# Refining a minibinder against Transgelin-3

The starting design is a 66-residue helical minibinder that lays its second and fourth helices against a loop and adjoining helix of Transgelin-3 from scallops (Pectinidae).

Target sequence: MSTRATKSGAAWSNEKKMEENYDREDAQGTPKHIINWINSVMSGEKDYVECKDTDWKSLCTFLRDGVILCKFINILLAKEEKPKVLFSKKCANSFAAMTNIENFNKGCETYGLAKEFSFQSGDLWELRKGPFYNVINCLHSLGFTANSKSYIPAYAGEITKYADRD

Starting design: NEASEEELDAFFASLTDEELERRIEQFLDQLDEEGEEALEEAYRAMGLDFERTYRAMMREYWRRNQ

Computed backbone of the complex, before any changes:
């Protein structure tokens, strides 16, 4: 009976679509491949503690403050002899976290990731499943970018397969 | 009274790579140790906006490293 969409109606529809995209990637094992790759790359880092859970909320929380992501991209950048990302190591507040996330995305650009795969800091910080798809999409694409540079350990993710229909 | 973006950009462009990196690292360490509110007040006392100052530092850092 409402003849008007709410202000957030289109945003909620898009967010639901992103949740469906996340579920498609999850069914292919993409989040698991991403965390396995991050754990492998980070395995030599002192004090690194692996994320053992693979559900979206655990992964989002694990990455949330950008510290792990910045350390991760710096390992990739160092192999390419490219400038490191500067970041807040303790990350004691939300400004530091959002700064870390922004600098991670700049690091990805420097590494060679196409800008359309960047995500907004809120996509990670706000702990919402739909927007978190943008983070997973970024990391998935980063894995293929690293593979194209023959980075070892290789990212084992599979190219996204879209359902044909029904 | 706050420094303009042009003044901030000129200042950070005048630094060596090492000086710029050190200042960014010091900023991030202070942010973690003192917190956002305290750092904001300290910068305001110097006639600076702490977020604008940080953005100017990062703008120059990425300009050099693009």
């Amino acid at each position: 009976m409402s003849t008007r969409a709410t202000k957030s109606g289109a945003a909620w529809s898009n967010e639901k679509k992103m949740e469906e995209n996340y579920d498609r990637e999850d069914a292919q094992g993409t989040p698991k491949h991403i965390i396995n790759w991050i754990n492998s790359v980070m395995s030599g880092e002192k004090d690194y503690v692996e994320c053992k859970d693979t559900d979206w909320k655990s992964l989002c929380t694990f990455l949330r403050d950008g510290v792990i992501l910045c350390k991760f991209i710096n390992i990739l950048l160092a192999k390419e002899e490219k400038p490191k990302v500067l970041f807040s190591k303790k990350c004691a507040n939300s400004f530091a976290a959002m700064t870390n996330i922004e600098n991670f995305n700049k690091g990805c650009e420097t590494y060679g990731l196409a800008k359309e795969f960047s995500f907004q800091s809120g996509d990670l910080w706000e702990l919402r499943k739909g927007p978190f798809y943008n983070v997973i999409n970024c990391l998935h694409s980063l894995g293929f970018t690293a593979n194209s540079k023959s980075y070892i350990p290789a990212y084992a993710g599979e190219i996204t397969k879209y359902a044909d229909r029904d | 009274n706050e420094a303009s973006e042009e003044e901030l950009d000129a200042f950070f462009a005048s630094l060596t790579d090492e000086e710029l990196e050190r200042r960014i690292e010091q900023f991030l360490d202070q942010l973690d140790e003192e917190g956002e509110e305290a750092l904001e007040e300290a910068y305001r006392a110097m006639g600076l906006d702490f977020e604008r100052t940080y953005r100017a530092m990062m703008r120059e850092y990425w300009r050099r490293n693009q």

All structures and binding outcomes here are computed estimates; none has been measured.

The binder's second helix follows the target loop from Lys84 to Asn93, covering Leu86. Its fourth helix meets target Phe95, Thr99, Glu102 and Asn103. Each variant makes one replacement in the working design, the best binder so far, and only improvements are carried forward.

## 1. Phe50Ala

Binder Phe50, in the fourth helix, rests against target Phe95. With alanine here, the binder is predicted to bind far less readily. The variant cannot be placed reliably on the target, but losing a large nonpolar partner for Phe95 is a plausible cause.

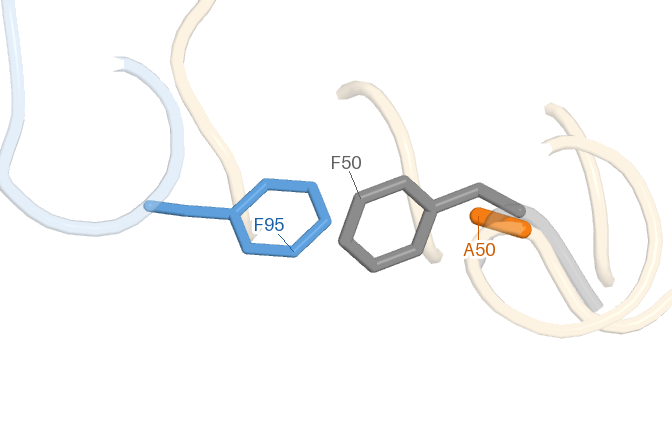
Phe50Ala beside target Phe95, with the old side chain gray, the new one orange and target residues blue. Each close-up shows one of several predicted models, with close polar atoms joined by dashes; only those that persist from model to model count as bonds in the text.

## 2. Leu28Tyr

Binder Leu28, in the second helix, lies along target Leu86, Phe87 and Ser88. Judged against the working design, the variant's modelled hold is firmer. Tyrosine keeps these contacts and adds a hydrogen bond to target Asn103, while several other contacts shift. A better overall fit may matter more than the new bond. Tyr28 is carried forward.

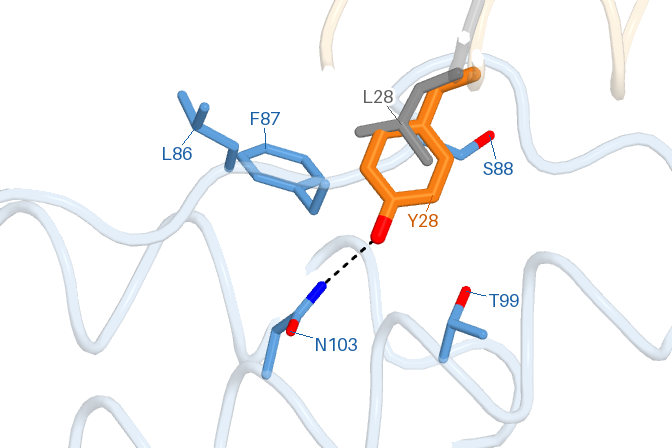
Leu28Tyr with target Leu86, Phe87, Ser88 and Asn103.

## 3. Trp62Arg

Binder Trp62, in the fourth helix, touches target Glu102 and Lys106. Should the binder carry arginine instead, its affinity is expected to fall. Arginine still reaches Lys106, but the two positive charges probably repel.

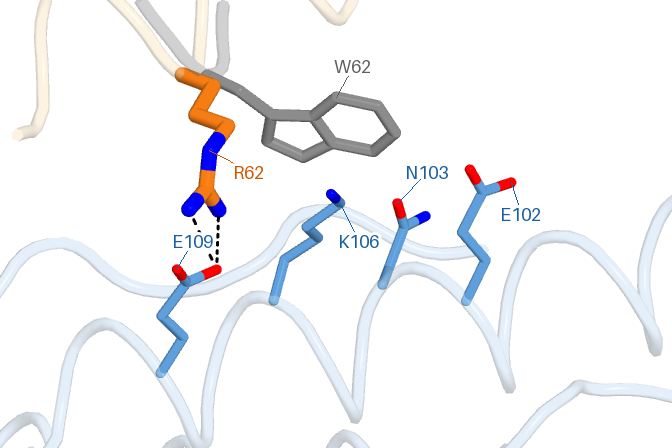
Trp62Arg with target Glu102, Asn103, Lys106 and Glu109.

## 4. Glu21Asp

Binder Glu21, in the second helix, forms a salt bridge with target Lys84 and touches Leu86. Given aspartate, the binder is predicted to bind much less readily. The Leu86 contact survives but the bridge is lost, probably because aspartate holds the same charge on a side chain one carbon shorter.

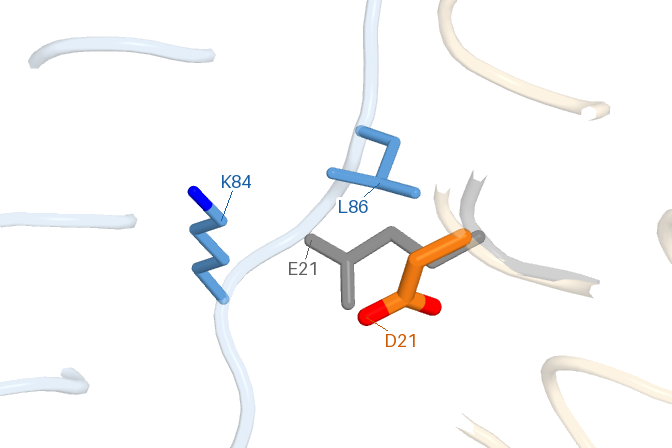
Glu21Asp with target Lys84 and Leu86.

## 5. Arg55Pro

Binder Arg55, in the fourth helix, forms a salt bridge with target Glu102. The variant's computed hold is looser than the working design's. The bridge disappears, as does binder Asp32's packing against target Ala92. Proline, lacking a backbone amide hydrogen, may also disturb the helix.

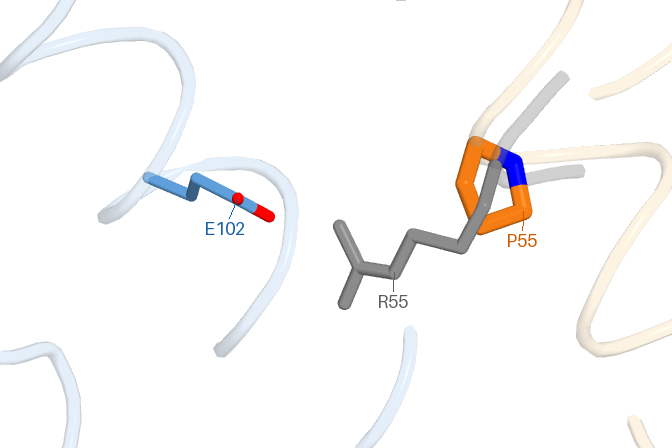
Arg55Pro with target Glu102.

## 6. Phe27Tyr

Binder Phe27, in the second helix, sits against target Phe95. Should it become tyrosine, predicted affinity falls sharply. The ring still meets Phe95, and only binder Asp32's packing against target Ala92 is lost, so the contacts explain little. The added hydroxyl may be costly to bury.

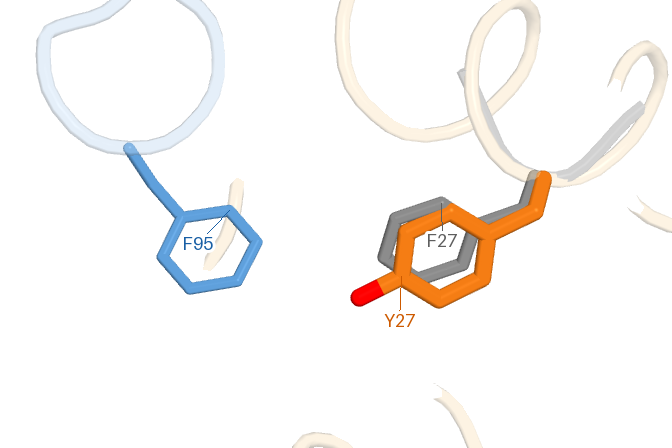
Phe27Tyr with target Phe95.

## 7. Glu36Val

Binder Glu36, in the third helix, also borders target Phe95. With valine, the binder is predicted to bind more readily. The contact persists, and binder Trp62 gains a hydrogen bond to target Asn103. A compact nonpolar group probably suits the aromatic ring better than a carboxylate does. Val36 joins the working design.

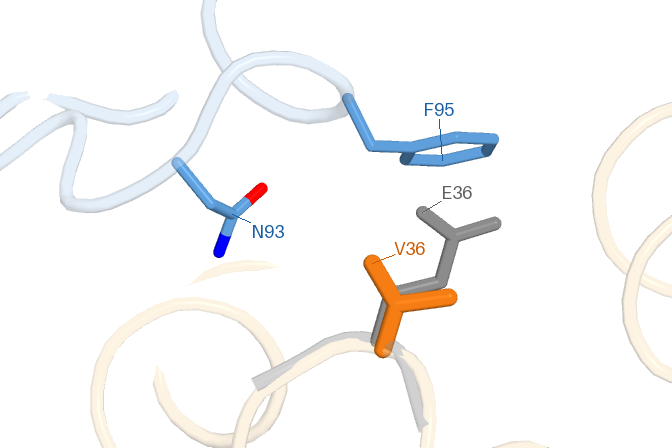
Glu36Val with target Asn93 and Phe95.

## 8. Asp32Glu

Binder Asp32, in the second helix, hydrogen-bonds to target Ser88 and the backbone of Cys91 and Ala92, and touches Lys90. Against the working design, the variant's modelled hold is far looser. Only the Lys90 contact remains, and binder Leu31 loses its backbone hydrogen bond to target Asn93. Glutamate appears too long for this loop.

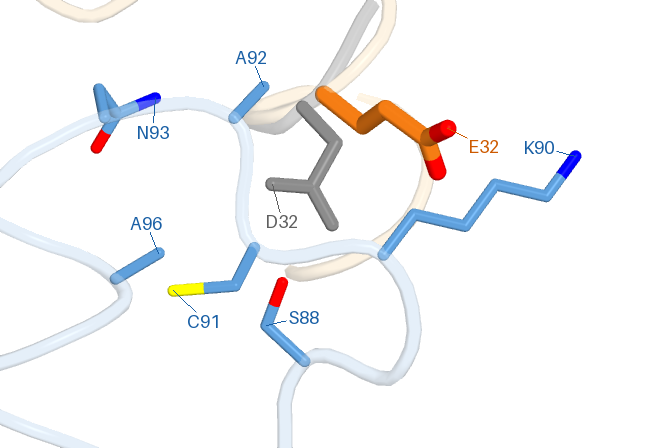
Asp32Glu with target Ser88, Lys90, Cys91, Ala92 and Asn93.

## 9. Phe27Arg

This replacement exchanges the binder's Phe27 ring, next to target Phe95, for a flexible, charged chain. Should the binder carry it, affinity is expected to drop steeply. No dependable binding arrangement emerges. Together with the tyrosine result, this suggests that the position tolerates polar groups poorly.

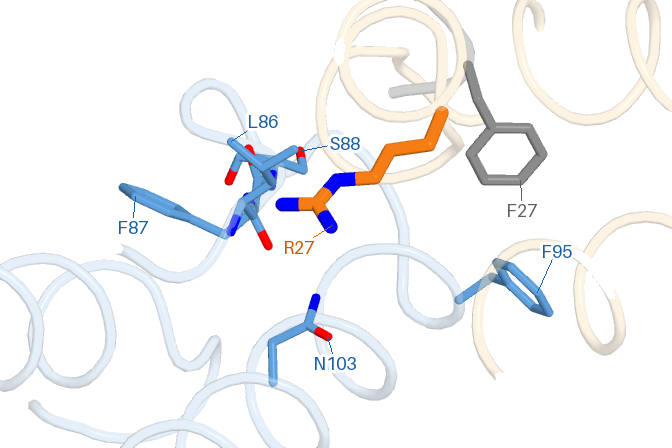
Phe27Arg laid onto the earlier design's pose, with target Leu86, Phe87, Ser88, Phe95 and Asn103.

## 10. Asn65Phe

Binder Asn65, near the end of the fourth helix, touches target Pro83 and hydrogen-bonds through its backbone to Thr110. With phenylalanine, the binder is predicted to bind about as before. The ring lies against target Pro83, Lys84 and Thr110, but extra packing at this edge seems to add little. Asn65 stays.

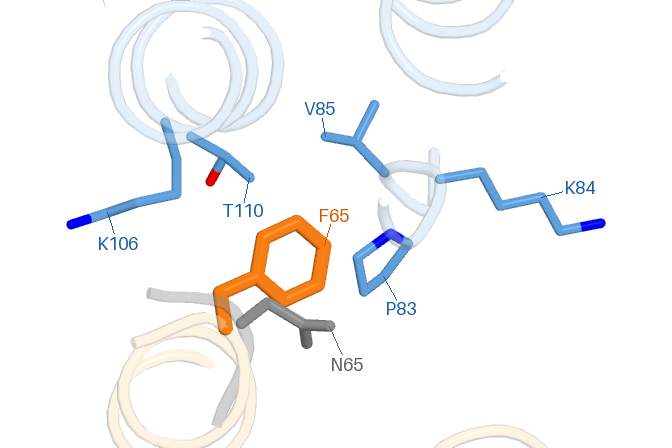
Asn65Phe with target Pro83, Lys84 and Thr110.

## 11. Glu25Gly

Binder Glu25, in the second helix, only grazes target Leu86. Compared with the working design, the variant has a looser computed hold. Glycine makes no lasting contact, and binder Trp62 loses its bond to target Asn103. Glycine's flexibility may weaken a helix that carries much of the interface.

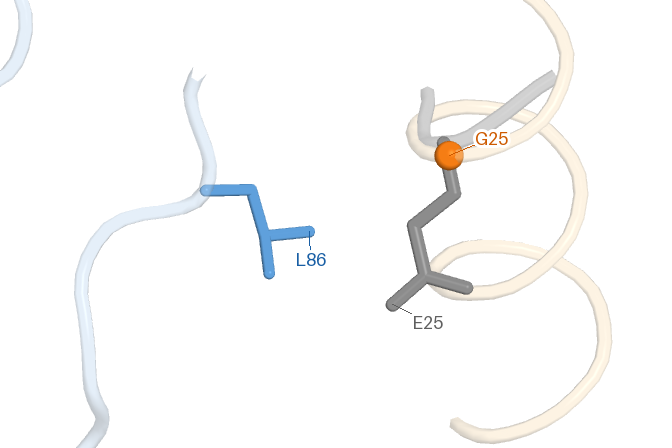
Glu25Gly with target Leu86.

## 12. Phe50Ile

Here binder Phe50, against target Phe95, gives way to a branched nonpolar residue. Should the binder carry isoleucine, its predicted affinity falls greatly. Position 50 loses steady contact with the target, and contacts along the target loop rearrange. Nonpolar character alone seems insufficient: both alanine and isoleucine lack the ring's reach and shape.

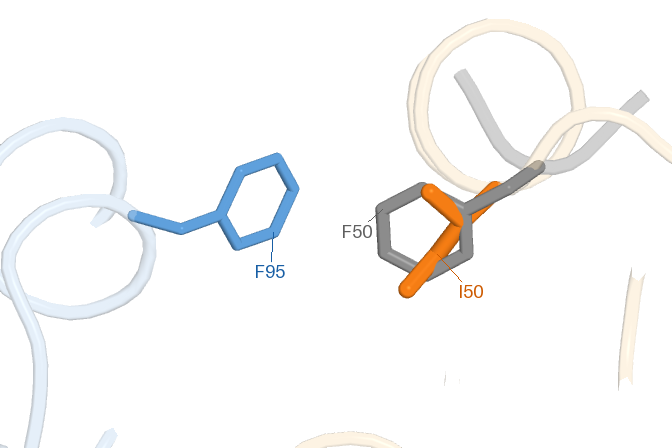
Phe50Ile with target Phe95.

## 13. Tyr28Ile

Binder Tyr28 covers target Leu86, Phe87 and Ser88 and hydrogen-bonds to Asn103. With isoleucine, the binder is expected to bind about as readily. The loop contacts persist, and binder Glu51 gains a contact with target Phe95. Target Asn103 now bonds to binder Tyr54 in place of Tyr28 and Trp62, so the hydroxyl at position 28 appears dispensable. The working design keeps Tyr28.

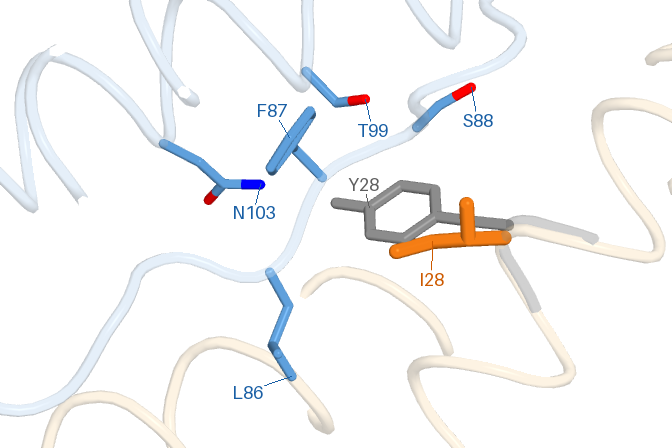
Tyr28Ile with target Leu86, Phe87, Ser88 and Asn103.

## 14. Met58Gln

Binder Met58, in the fourth helix, just brushes target Asn103. Judged against the working design, the variant's predicted hold is firmer. Glutamine takes over the hydrogen bond to Asn103 from binder Trp62, and binder Glu21 regains its salt bridge with target Lys84. An amide, able to donate and accept hydrogen bonds, probably suits asparagine better than methionine does. Gln58 is carried forward.

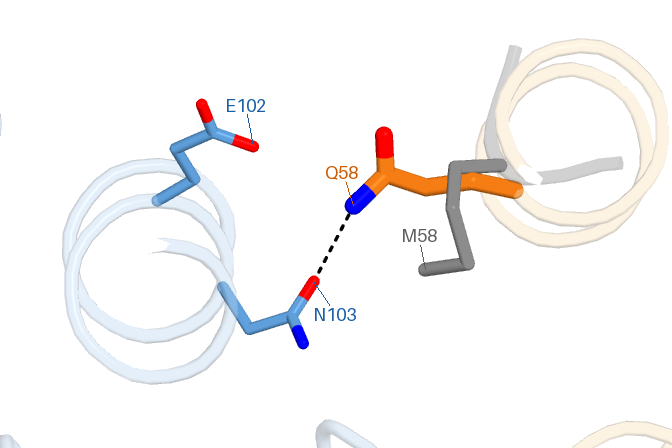
Met58Gln with target Glu102 and Asn103.

## 15. Asp32Glu

This replacement recurs with Gln58 present, while binder Asp32 still bonds to target Ser88, Cys91 and Ala92. Should the binder carry glutamate now, its computed affinity again falls sharply. Glutamate keeps the Ser88 bond but moves its backbone bonds to target Lys89 and Lys90, and binder Leu31 again loses its bond to target Asn93. Where the bonds form seems to matter more than simply having them.

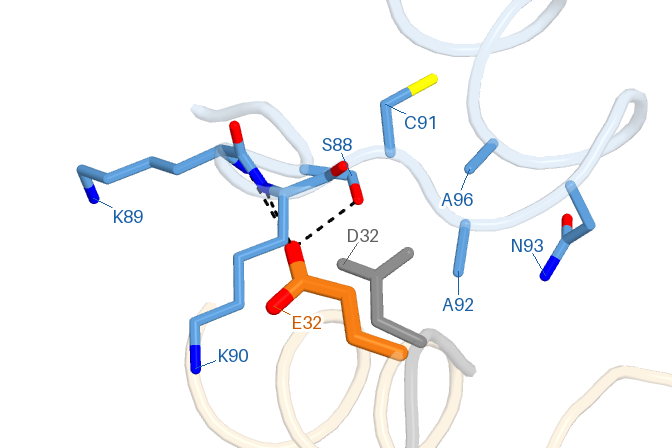
Asp32Glu with target Ser88 through Asn93.

## 16. Val36Phe

Binder Val36 adjoins target Phe95. With phenylalanine, the binder is predicted to bind less readily. The new ring touches Phe95, but binder Phe27 no longer does, suggesting that the added bulk crowds out a neighbor.

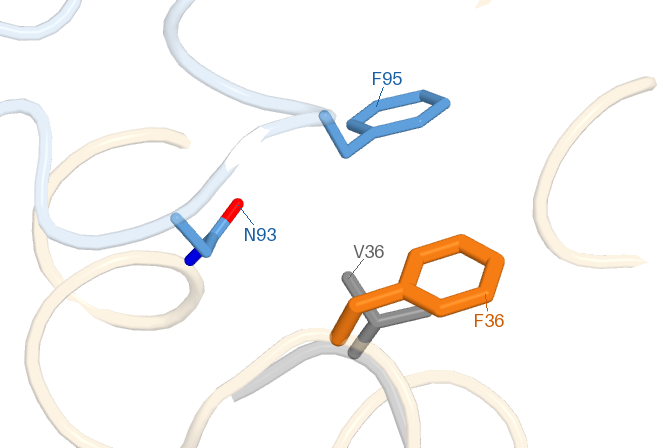
Val36Phe with target Asn93 and Phe95.

## 17. Asp17Pro

Binder Asp17, at the start of the second helix, has no lasting contact with the target. The variant's modelled hold is about as firm as the working design's. Proline makes no steady contact either, and is probably tolerated because a helix's first turn does not need its amide hydrogens for helical bonding. Asp17 stays.

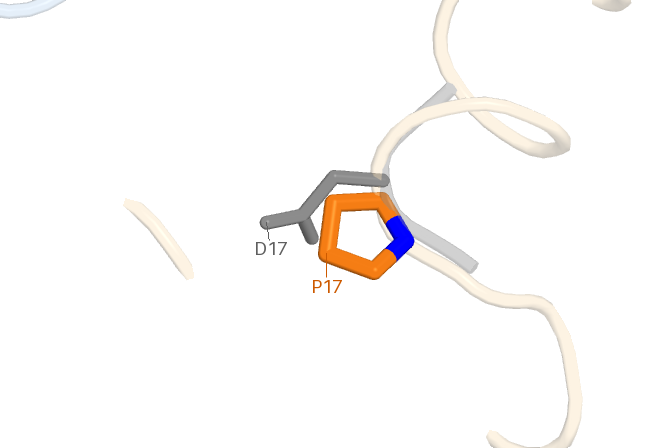
Asp17Pro, with no target residue near enough to be drawn.

## 18. Tyr54Thr

Binder Tyr54, in the fourth helix, lies against target Phe95 and Thr99. Should it become threonine, affinity is expected to fall steeply. Both contacts vanish, probably because threonine is too short. Binder Phe27 also leaves target Phe95, and binder Gln58 loses its bond to target Asn103. A new contact between binder Tyr28 and target Thr99 apparently cannot compensate.

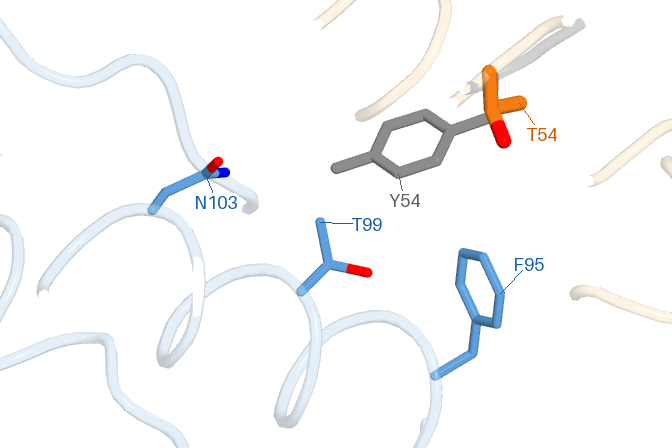
Tyr54Thr with target Phe95, Thr99 and Asn103.

## The final design

The best design overall carries Leu28Tyr + Glu36Val + Met58Gln and is predicted to bind far better than the starting design.

Final sequence: NEASEEELDAFFASLTDEELERRIEQFYDQLDEEGVEALEEAYRAMGLDFERTYRAMQREYWRRNQ

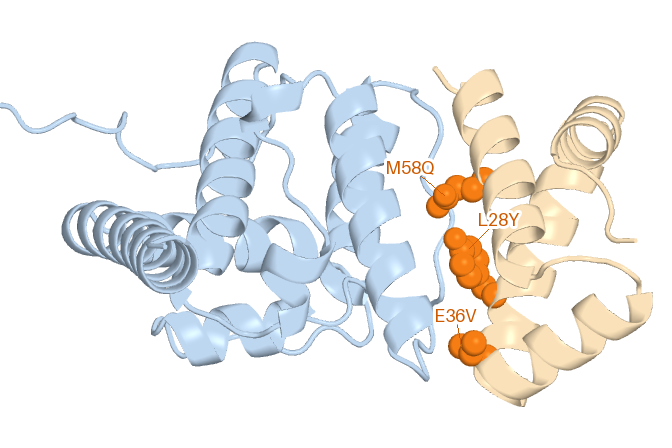
The whole final complex, with the target pale blue, the binder pale orange and the side chains of Leu28Tyr + Glu36Val + Met58Gln as orange spheres.

## What this target wants from a binder

The predictions favor a closely fitted, largely nonpolar cluster around target Phe95: binder Phe27, Phe50 and Tyr54, alongside Leu31 and a compact valine at position 36. Along the target loop, they favor tyrosine or isoleucine at binder position 28 and a short aspartate at 32 that bonds to target Ser88 and the backbone of Cys91 and Ala92.

Around this core, they favor matched partners: binder Glu21 for target Lys84, binder Arg55 for target Glu102, binder Gln58 for target Asn103, and the binder's uncharged Trp62 beside target Lys106.

The binder changes they disfavor are smaller side chains at 50 or 54, polar groups at 27, a bulky ring at 36, positive charge at 62, and altered acid length at 21 or 32. Glycine or proline within the contacting helices is also predicted to weaken binding, although proline is tolerated at the start of the second helix.